# Mutating an antibody Fv against a Brevibacillus putative DNA-binding protein

The target, a putative DNA-binding protein from Brevibacillus: MILLETVGQRIRKLRKANNWTQEQFANRVNVSPQKVSNWERDYTSPSVEDIARIAQICNTESDYILTGRTSPLTSSAKSDKHLSEFENLFFFELDKLSEEDKKKALEHVRYLRYIAEQQK

The starting antibody Fv: VH: QVQLQESGPGLVKPSETLSLTCTVSGGSVGGLQKSWIRQPPGKGLEWIGYINSLGRTSYNPSLKSRVTISVDTAKNQFSLNLNSVTAADTAVYYCARIEEEESDDVNYAWSAMVWGQGTPVTVSS VL: DIVMTQSPLSLPVTPGEPASMSCRSSQSLLDEDDNEYFDWYLQKPGQSPQLLIYLASKRASGVSDRFSGSGSGTNFTLKISRVEAEDVGVYYCMQSVNKIYTFGPGTKVDIK

Here is the predicted structure of the unmutated complex.
């Protein structure tokens, strides 16, 4: 029974790797320190926009933050995020939603992943 | 405005399973940390457990062998199951969920929660 | 588990006068990022608990400035500068430093 590393745990690792306090990191991402704390504690989830800013600021890829599949130090200068056709369609539909409904969609996707992991 | 409402039987027989449901209205059940807390008559608050934004759970060690918290996103509800109840499980049961942070609210309180009104449960023959 | 204790357990007060109560934890509530995940809640008669103080000293939104929290590490204090009748209820401290949360036993504040 292996628990996967969370988005929040990866954000914390990226922040610690840069020797930033939560306040310093929050200022760079343009959010409150409590929002960073809530992300890192898995109380709430960062938005797609927040993930993109974190990736840029930490010089890593959004895909690493979302999935953990690539190196945290993979340079974004070499890689553009390469999206499958499904991912492009998903983001297209997501972009049509209100910010509230985007949060609901993300919450549901994360729940489904947890359920799928429990069935392994 | 987000509101939480507990529902379930007010009377449960010893050795049976207590099942409670918290219905969320005006907001989402998923992706935010959700908790159950109880208060025995005349006593203090006791944390039962949470299910976090990723669906992972943590339970009070004194209850862990008997408790399950789950989410039903289709119904916008989350639930508590407490197995093998005794009279010691008589309490008012509260559900709670982390408050959604507004992007512009620099004064948002850490760990702020929206609470239900509480539902009394009696365990008796 | 982190054990939380409160003193006094019963605190009779007179409206208009100050009140003070304390909470002690069995271990430091300071996490590795120097946050203290220590809260004060008030449960008024017949109501659900409401957050008063978070991070040991910060007032929650809408909470009167008559309430102040202080302390660090293992010792925490809640003060009410001038008690009002609506302050009657039970005050609970709570920690959420790790994955196992604990409440204190409560301080019951009543009018004399």
């Amino acid at each position: 029974m292996i628990l996967l590393e969370t988005v929040g745990q990866r954000i914390r690792k990226l922040r610690k790797a840069n020797n930033w306090t939560q306040e310093q990191f929050a200022n760079r991402v343009n959010v409150s320190p409590q929002k960073v704390s809530n992300w890192e504690r898995d109380y709430t989830s960062p938005s797609v926009e927040d993930i993109a800013r974190i990736a840029q600021i930490c010089n890593t890829e959004s895909d690493y933050i979302l999935t953990g599949r690539t190196s945290p130090l993979t340079s974004s200068a070499k890689s553009d995020k390469h999206l499958s056709e499904f991912e492009n369609l998903f983001f297209f539909e997501l972009d049509k939603l209100s910010e509230e409904d985007k949060k609901k969609a993300l919450e549901h996707v994360r729940y489904l992943r947890y359920i799928a992991e429990q069935q392994k | 405005q987000v509101q939480l409402q507990e529902s379930g039987p007010g009377l449960v027989k010893p050795s049976e399973t207590l099942s409670l449901t918290c219905t969320v209205s005006g907001g989402s059940v998923g992706g935010l940390q959700k908790s159950w807390i109880r208060q025995p008559p005349g006593k203090g608050l006791e944390w039962i457990g949470y299910i976090n934004s990723l669906g992972r759970t943590s339970y009070n060690p004194s209850l862990k062998s008997r408790v399950t918290i789950s989410v039903d996103t289709a119904k916008n509800q989350f639930s508590l199951n407490l197995n093998s109840v005794t009279a010691a499980d008589t309490a008012v049961y509260y559900c709670a969920r982390i408050e959604e942070e507004e992007s512009d609210d620099v004064n948002y309180a850490w760990s702020a929660m929206v609470w239900g009104q509480g539902t009394p449960v009696t365990v008796s023959s | 588990d982190i054990v939380m204790t409160q003193s006094p357990l019963s605190l009779p007060v007179t409206p208009g006068e100050p009140a003070s109560m304390s909470c002690r934890s069995s271990q430091s509530l300071l996490d590795e990022d120097d946050n203290e995940y220590f809260d004060w809640y008030l449960q008024k008669p017949g109501q659900s608990p409401q957050l008063l103080i978070y991070l040991a000293s910060k007032r929650a939104s809408g909470v009167s400035d008559r309430f102040s929290g202080s302390g660090s590490g293992t010792n925490f204090t809640l003060k009410i500068s001038r008690v009002e009748a609506e302050d009657v209820g039970v005050y609970y401290c709570m920690q959420s430093v790790n994955k196992i949360y604990t409440f204190g036993p409560g301080t019951k504040v009543d009018i004399k």

Numbering runs sequentially along each chain. All structures and outcomes here were computed, with each design judged at its interface, and none was measured.

The site had two main parts. Heavy CDR-H1 and CDR-H2 lay along the target's D42–T44 loop, with backbone hydrogen bonds from heavy Q33 to Y43 and from heavy S53 to D42. Light CDR-L1 faced a basic helical patch, where light E32 paired with target R12, and light D33 with R12, R15 and K16. Nearby, light Y37 met target S37 and R41. The starting Fv was the first baseline.

## Design 1

Heavy Q33→N, heavy L54→F and light Y101→G together shifted predicted binding sharply for the worse. Heavy Q33 and light Y101 had held target Y43, while heavy L54 rested on T6 and D42. Glycine removed a hydrogen-bonding side chain, but the complex could not be modelled reliably and the blame cannot be divided.

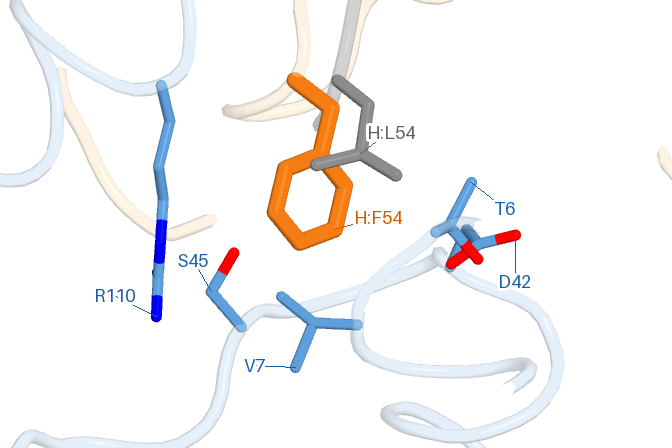
Heavy L54→F near target T6, V7 and D42, with the old side chain gray, the new one orange and target residues blue. The close-ups each come from a single predicted structure, whose polar contacts are dashed; only those that persist from model to model count as bonds in the text.

## Design 2

The heavy S53→A variant was predicted to bind less strongly than the baseline. Alanine kept the backbone pairing with target D42 and the packing on T44, but lost serine's side-chain hydrogen bond to the D42 backbone. That hydroxyl probably helped fasten the loop.

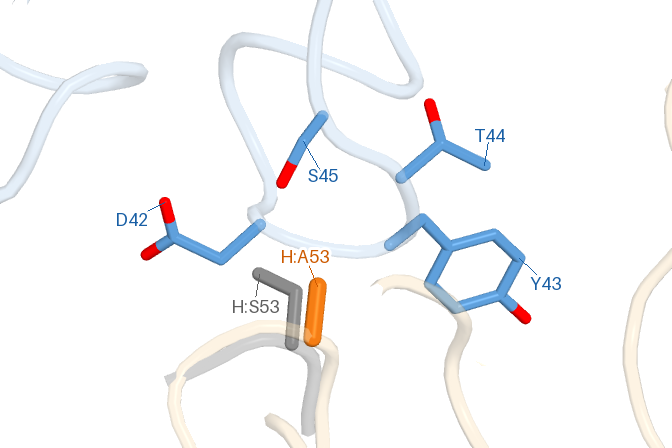
Heavy S53→A beside target D42–S45, with the old binder laid onto the new pose.

## Design 3

With heavy I98→L, computed affinity declined. Both isomers packed against target Y43, but the pose shifted and light Y101 gained packing on that ring. The contacts leave the decline unexplained, though leucine's different branching may have seated the Fv less well.

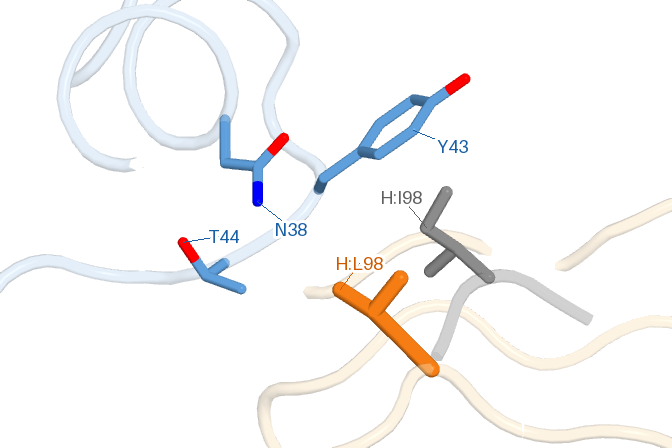
Heavy I98→L near target N38, Y43 and T44.

## Design 4

Swapped into the baseline, heavy S28→D impaired modelled binding. Neither residue made a lasting contact with the target from this CDR-H1 position, so the contacts offer no explanation.

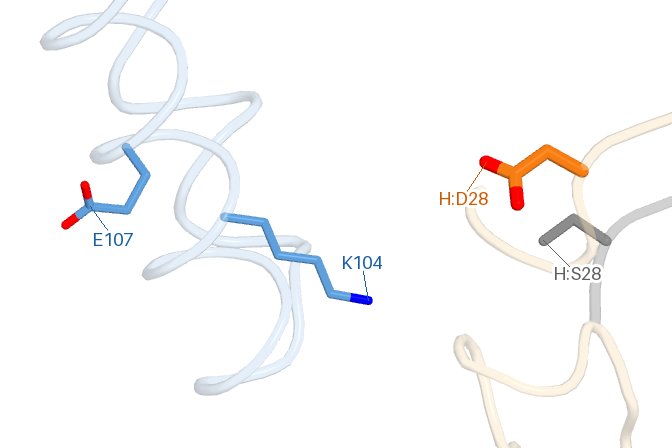
Heavy S28→D, shown with target K104 and E107.

## Design 5

Heavy G31→E, heavy W110→Q and light D33→W moved predicted binding steeply downward. Heavy G31 had grazed target Y43–S45, heavy W110 had leaned on Q34, and light D33 had engaged the basic patch. No trustworthy pose emerged. Losing the salt bridges is a plausible cause, though it was not isolated here.

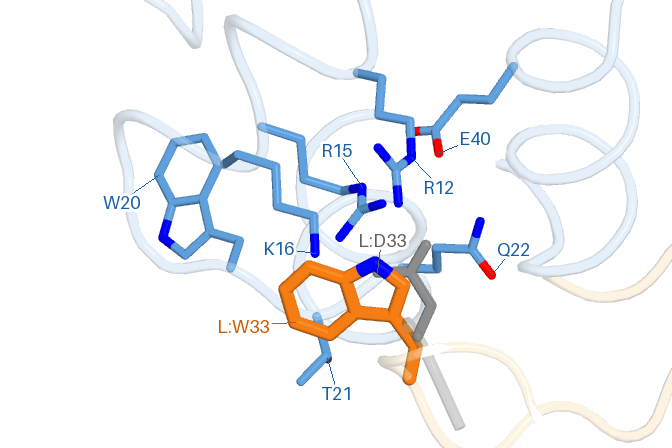
Light D33→W near target R12, R15 and K16, with the variant laid onto the earlier design's pose.

## Design 6

The heavy N52→K variant was expected to bind far less strongly than the baseline. Asparagine had packed against target D42. Lysine might seem a natural partner for that acid, yet its complex could not be placed with confidence. Perhaps it was too long, or was repelled by neighbouring target R41.

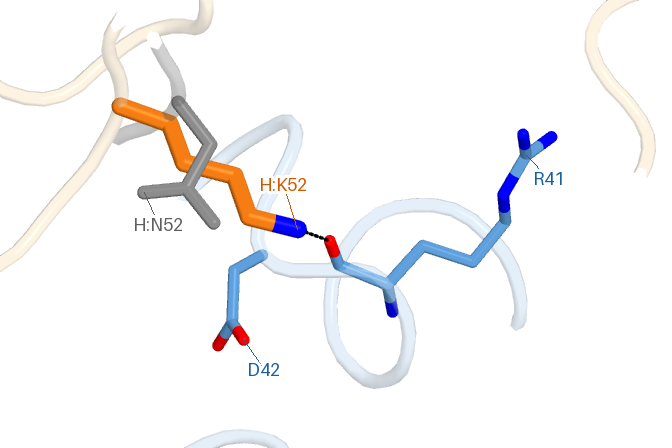
Heavy N52→K beside target R41 and D42.

## Design 7

In silico, heavy N52→S lowered affinity. The shorter serine only brushed target D42, where asparagine had packed against it. Taken with the lysine result, this suggests a position that wants roughly asparagine's size.

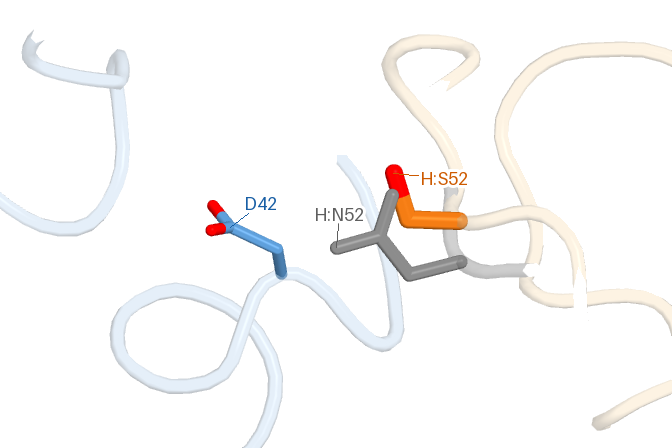
Heavy N52→S beside target D42.

## Design 8

Light D33→L severely impaired predicted binding. Aspartate had bridged to target R12, R15 and K16 and packed against Q22, and with leucine the pose became uncertain. Leucine is similar in shape but uncharged, so the carboxylate was probably worth much more than any repulsion from nearby target E40.

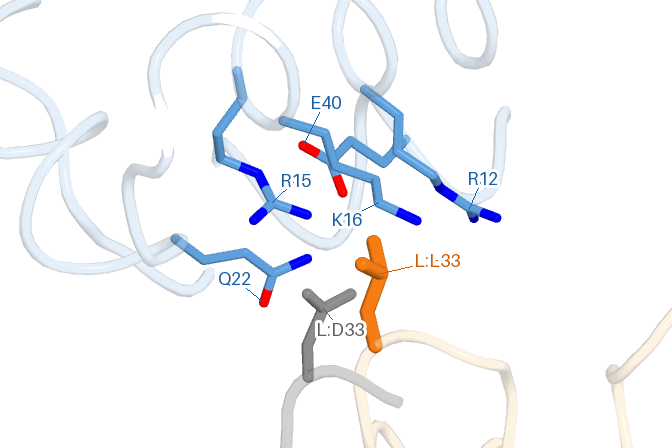
Light D33→L among target R12, R15, K16, Q22 and E40.

## Design 9

Heavy Y108→N, light Y37→N and light Y101→N shifted computed binding unfavorably. Heavy Y108 had only skimmed target Q34, but light Y37 had bonded to S37 and packed on R41, and light Y101 had bonded to Y43. Asparagine may have been too short for those partners, although no dependable pose was available to check.

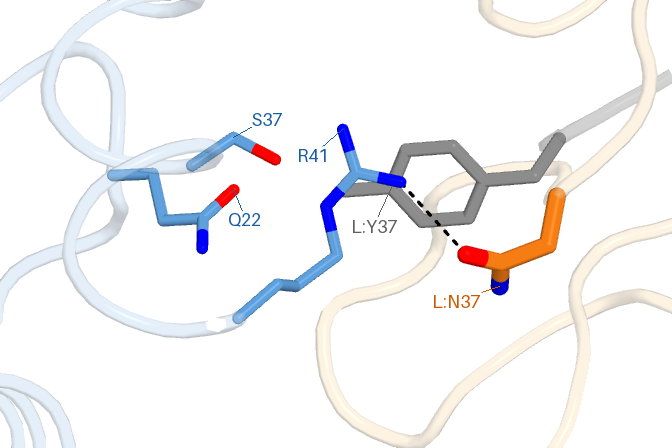
Light Y37→N near target Q22, S37 and R41.

## Design 10

The variant with heavy S28→P, heavy Q33→H and light D33→T was predicted to bind much less strongly, and its placement was unresolved. Heavy S28 had no stable partner, while heavy Q33 had held target Y43. Removing the light D33 charge again seems the likeliest cause, though the heavy mutations may have contributed.

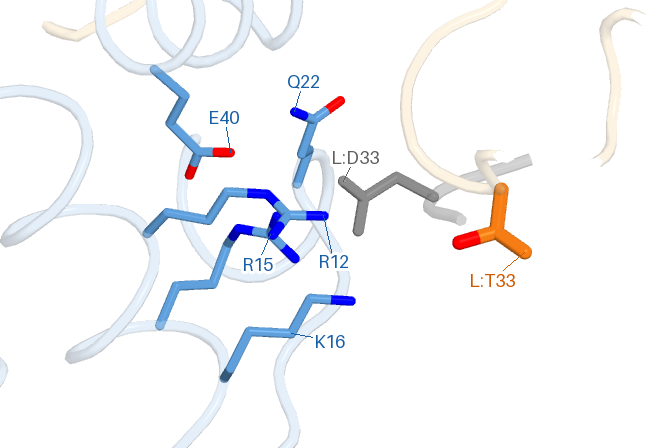
Light D33→T near target R12, R15 and K16, with the variant laid onto the earlier design's pose.

## Design 11

With heavy L32→R, Q33→L and Y108→E, computed affinity improved. Heavy L33 preserved both the backbone bond and the packing with target Y43, so the glutamine amide appeared dispensable. Heavy R32 gave up packing on T44 and just grazed Y43, while heavy E108 found no steady partner.

The new contacts arose elsewhere: heavy V106 with target V31, heavy S111 with N38, and light Y54 with Q34. Light S96 lost its backbone bond to R41. The gain may have been indirect and cannot be credited to one mutation. All three were carried into the new baseline.

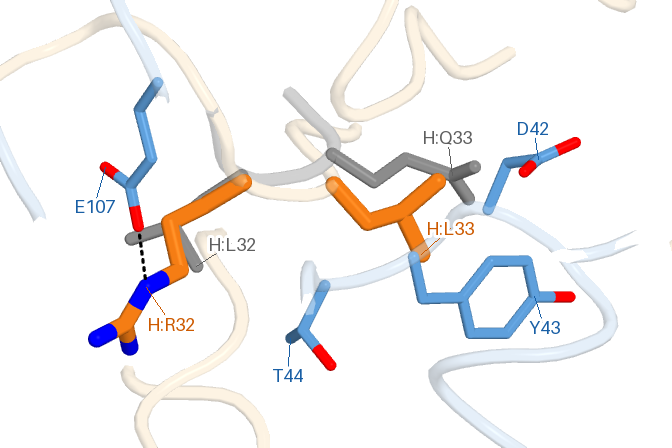
Heavy Q33→L and L32→R beside target D42, Y43 and T44.

## Design 12

Swapped into that baseline, heavy L54→S boosted modelled binding. Leucine had simply packed on target T6 and D42, whereas serine kept the T6 contact and hydrogen-bonded to D42. A small hydroxyl plausibly suited the carboxylate and let the loops settle closer. Consistent with that, heavy G31 gained a backbone bond to target S45, heavy R32 reached T44 and heavy R56 reached T6. This became the baseline.

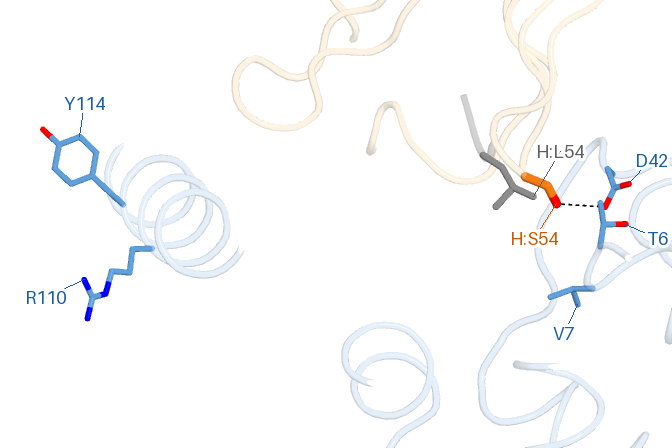
Heavy L54→S near target T6, V7 and D42.

## Design 13

Heavy I98→F, light Y37→H and light Y101→H shifted predicted binding favorably. Phenylalanine spread across target N38, Y43 and T44, where isoleucine had met only Y43. Light H37 traded the bond to target S37 for one to R41 while still packing there, and light H101 retained the bond to Y43.

Heavy S53 also gained a bond to the target's T44 backbone, and heavy E100 packed against K35 and N38. Fuller packing probably helped, but no mutation was tested alone. All three joined the baseline.

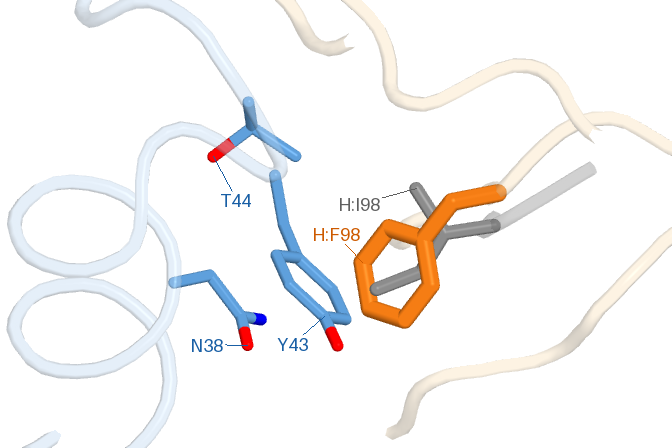
Heavy I98→F against target N38, Y43 and T44.

## Design 14

The variant with heavy R32→K, S53→R and S111→A was expected to bind far less strongly than the baseline. Heavy R53 looked well connected, with a salt bridge to target D42, a bond to S45 and wider packing, though it lost serine's side-chain bond to the D42 backbone. Meanwhile heavy K32 left T44, heavy A111 could not keep serine's bond to Q34, and heavy F98 came off Y43. The new contacts apparently did not repay those losses.

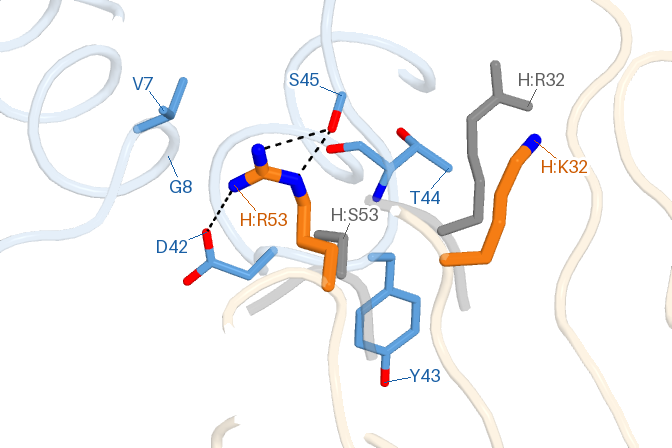
Heavy S53→R and R32→K near target V7 and D42–S45.

## Design 15

With heavy N52→D, S53→A and A109→V, computed affinity was on par with the baseline. Heavy D52 still packed against target D42 despite their like charges, supporting the idea that size mattered there. Heavy A53 lost the hydroxyl's bonds, while heavy V109 packed on target K35, where alanine had only brushed S32 and Q34. Heavy E100 lost its packing on K35, and light H37 let go of R41. Gains and losses may have cancelled, and the baseline was kept.

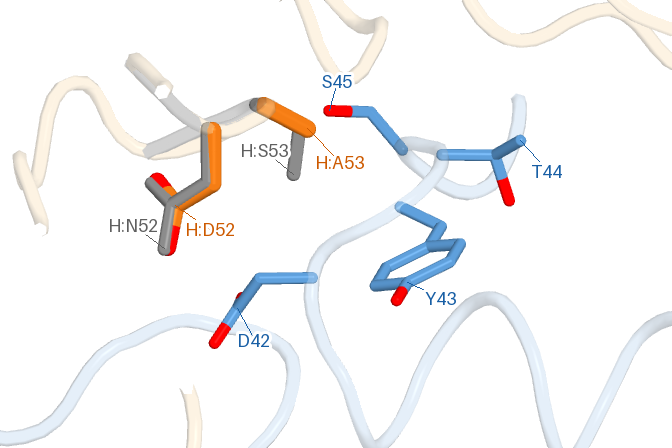
Heavy S53→A and N52→D beside target D42–S45.

## Design 16

Heavy G31→R, S53→A and S54→R greatly impaired predicted binding. Heavy R31 bonded to the backbone of target S45 and P46, replacing glycine's main-chain pairing with S45. Heavy A53 again lacked the hydroxyl, and heavy R54 merely packed on D42, losing serine's hydrogen bond and the T6 contact. Heavy E100 lost packing on target N38, and heavy S111 and light Y54 both left Q34. The arginines may have been too bulky for this close approach.

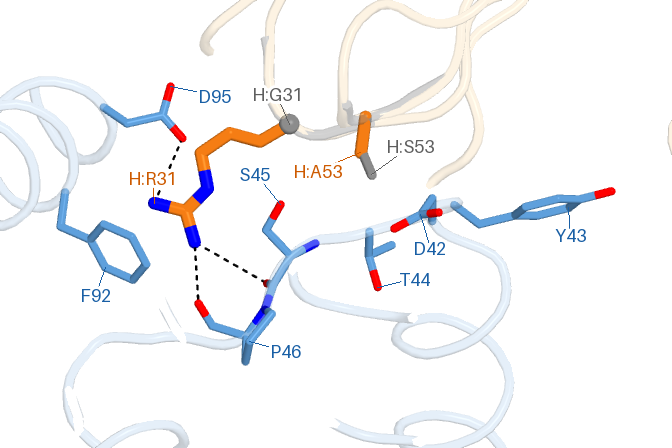
Heavy S53→A and G31→R near target D42–P46, with the old binder laid onto the new pose.

## What the target wants

Design 13 was the best overall, with a confidently modelled interface and predicted binding far better than the start. It carried heavy L32→R, Q33→L, L54→S, I98→F and Y108→E, with light Y37→H and Y101→H.

Its sequence: VH: QVQLQESGPGLVKPSETLSLTCTVSGGSVGGRLKSWIRQPPGKGLEWIGYINSSGRTSYNPSLKSRVTISVDTAKNQFSLNLNSVTAADTAVYYCARFEEEESDDVNEAWSAMVWGQGTPVTVSS VL: DIVMTQSPLSLPVTPGEPASMSCRSSQSLLDEDDNEHFDWYLQKPGQSPQLLIYLASKRASGVSDRFSGSGSGTNFTLKISRVEAEDVGVYYCMQSVNKIHTFGPGTKVDIK

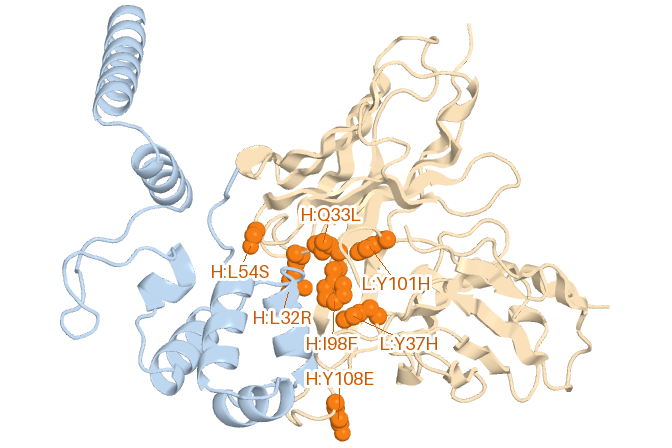
The final complex, with the target pale blue, the binder pale orange and side chains that differ from the start as orange spheres.

The predictions favor acids facing the target's basic residues: light D33 above all, with light E32, at the R12, R15 and K16 patch, and heavy E100 and E102 at K35. Along target D42–S45 they favor backbone pairing from heavy G31, L33 and S53, small hydroxyls at heavy 53 and 54, and an asparagine-sized residue at heavy 52. Around target Y43 and R41, the best combination used phenylalanine at heavy 98 and hydrogen-bonding histidines at light 37 and 101.

They argue against neutralizing light D33, shrinking heavy 52, or answering target D42 with a long basic side chain at heavy 52–54. Every design that tried the last of these fared far worse in the models, even when the salt bridge formed.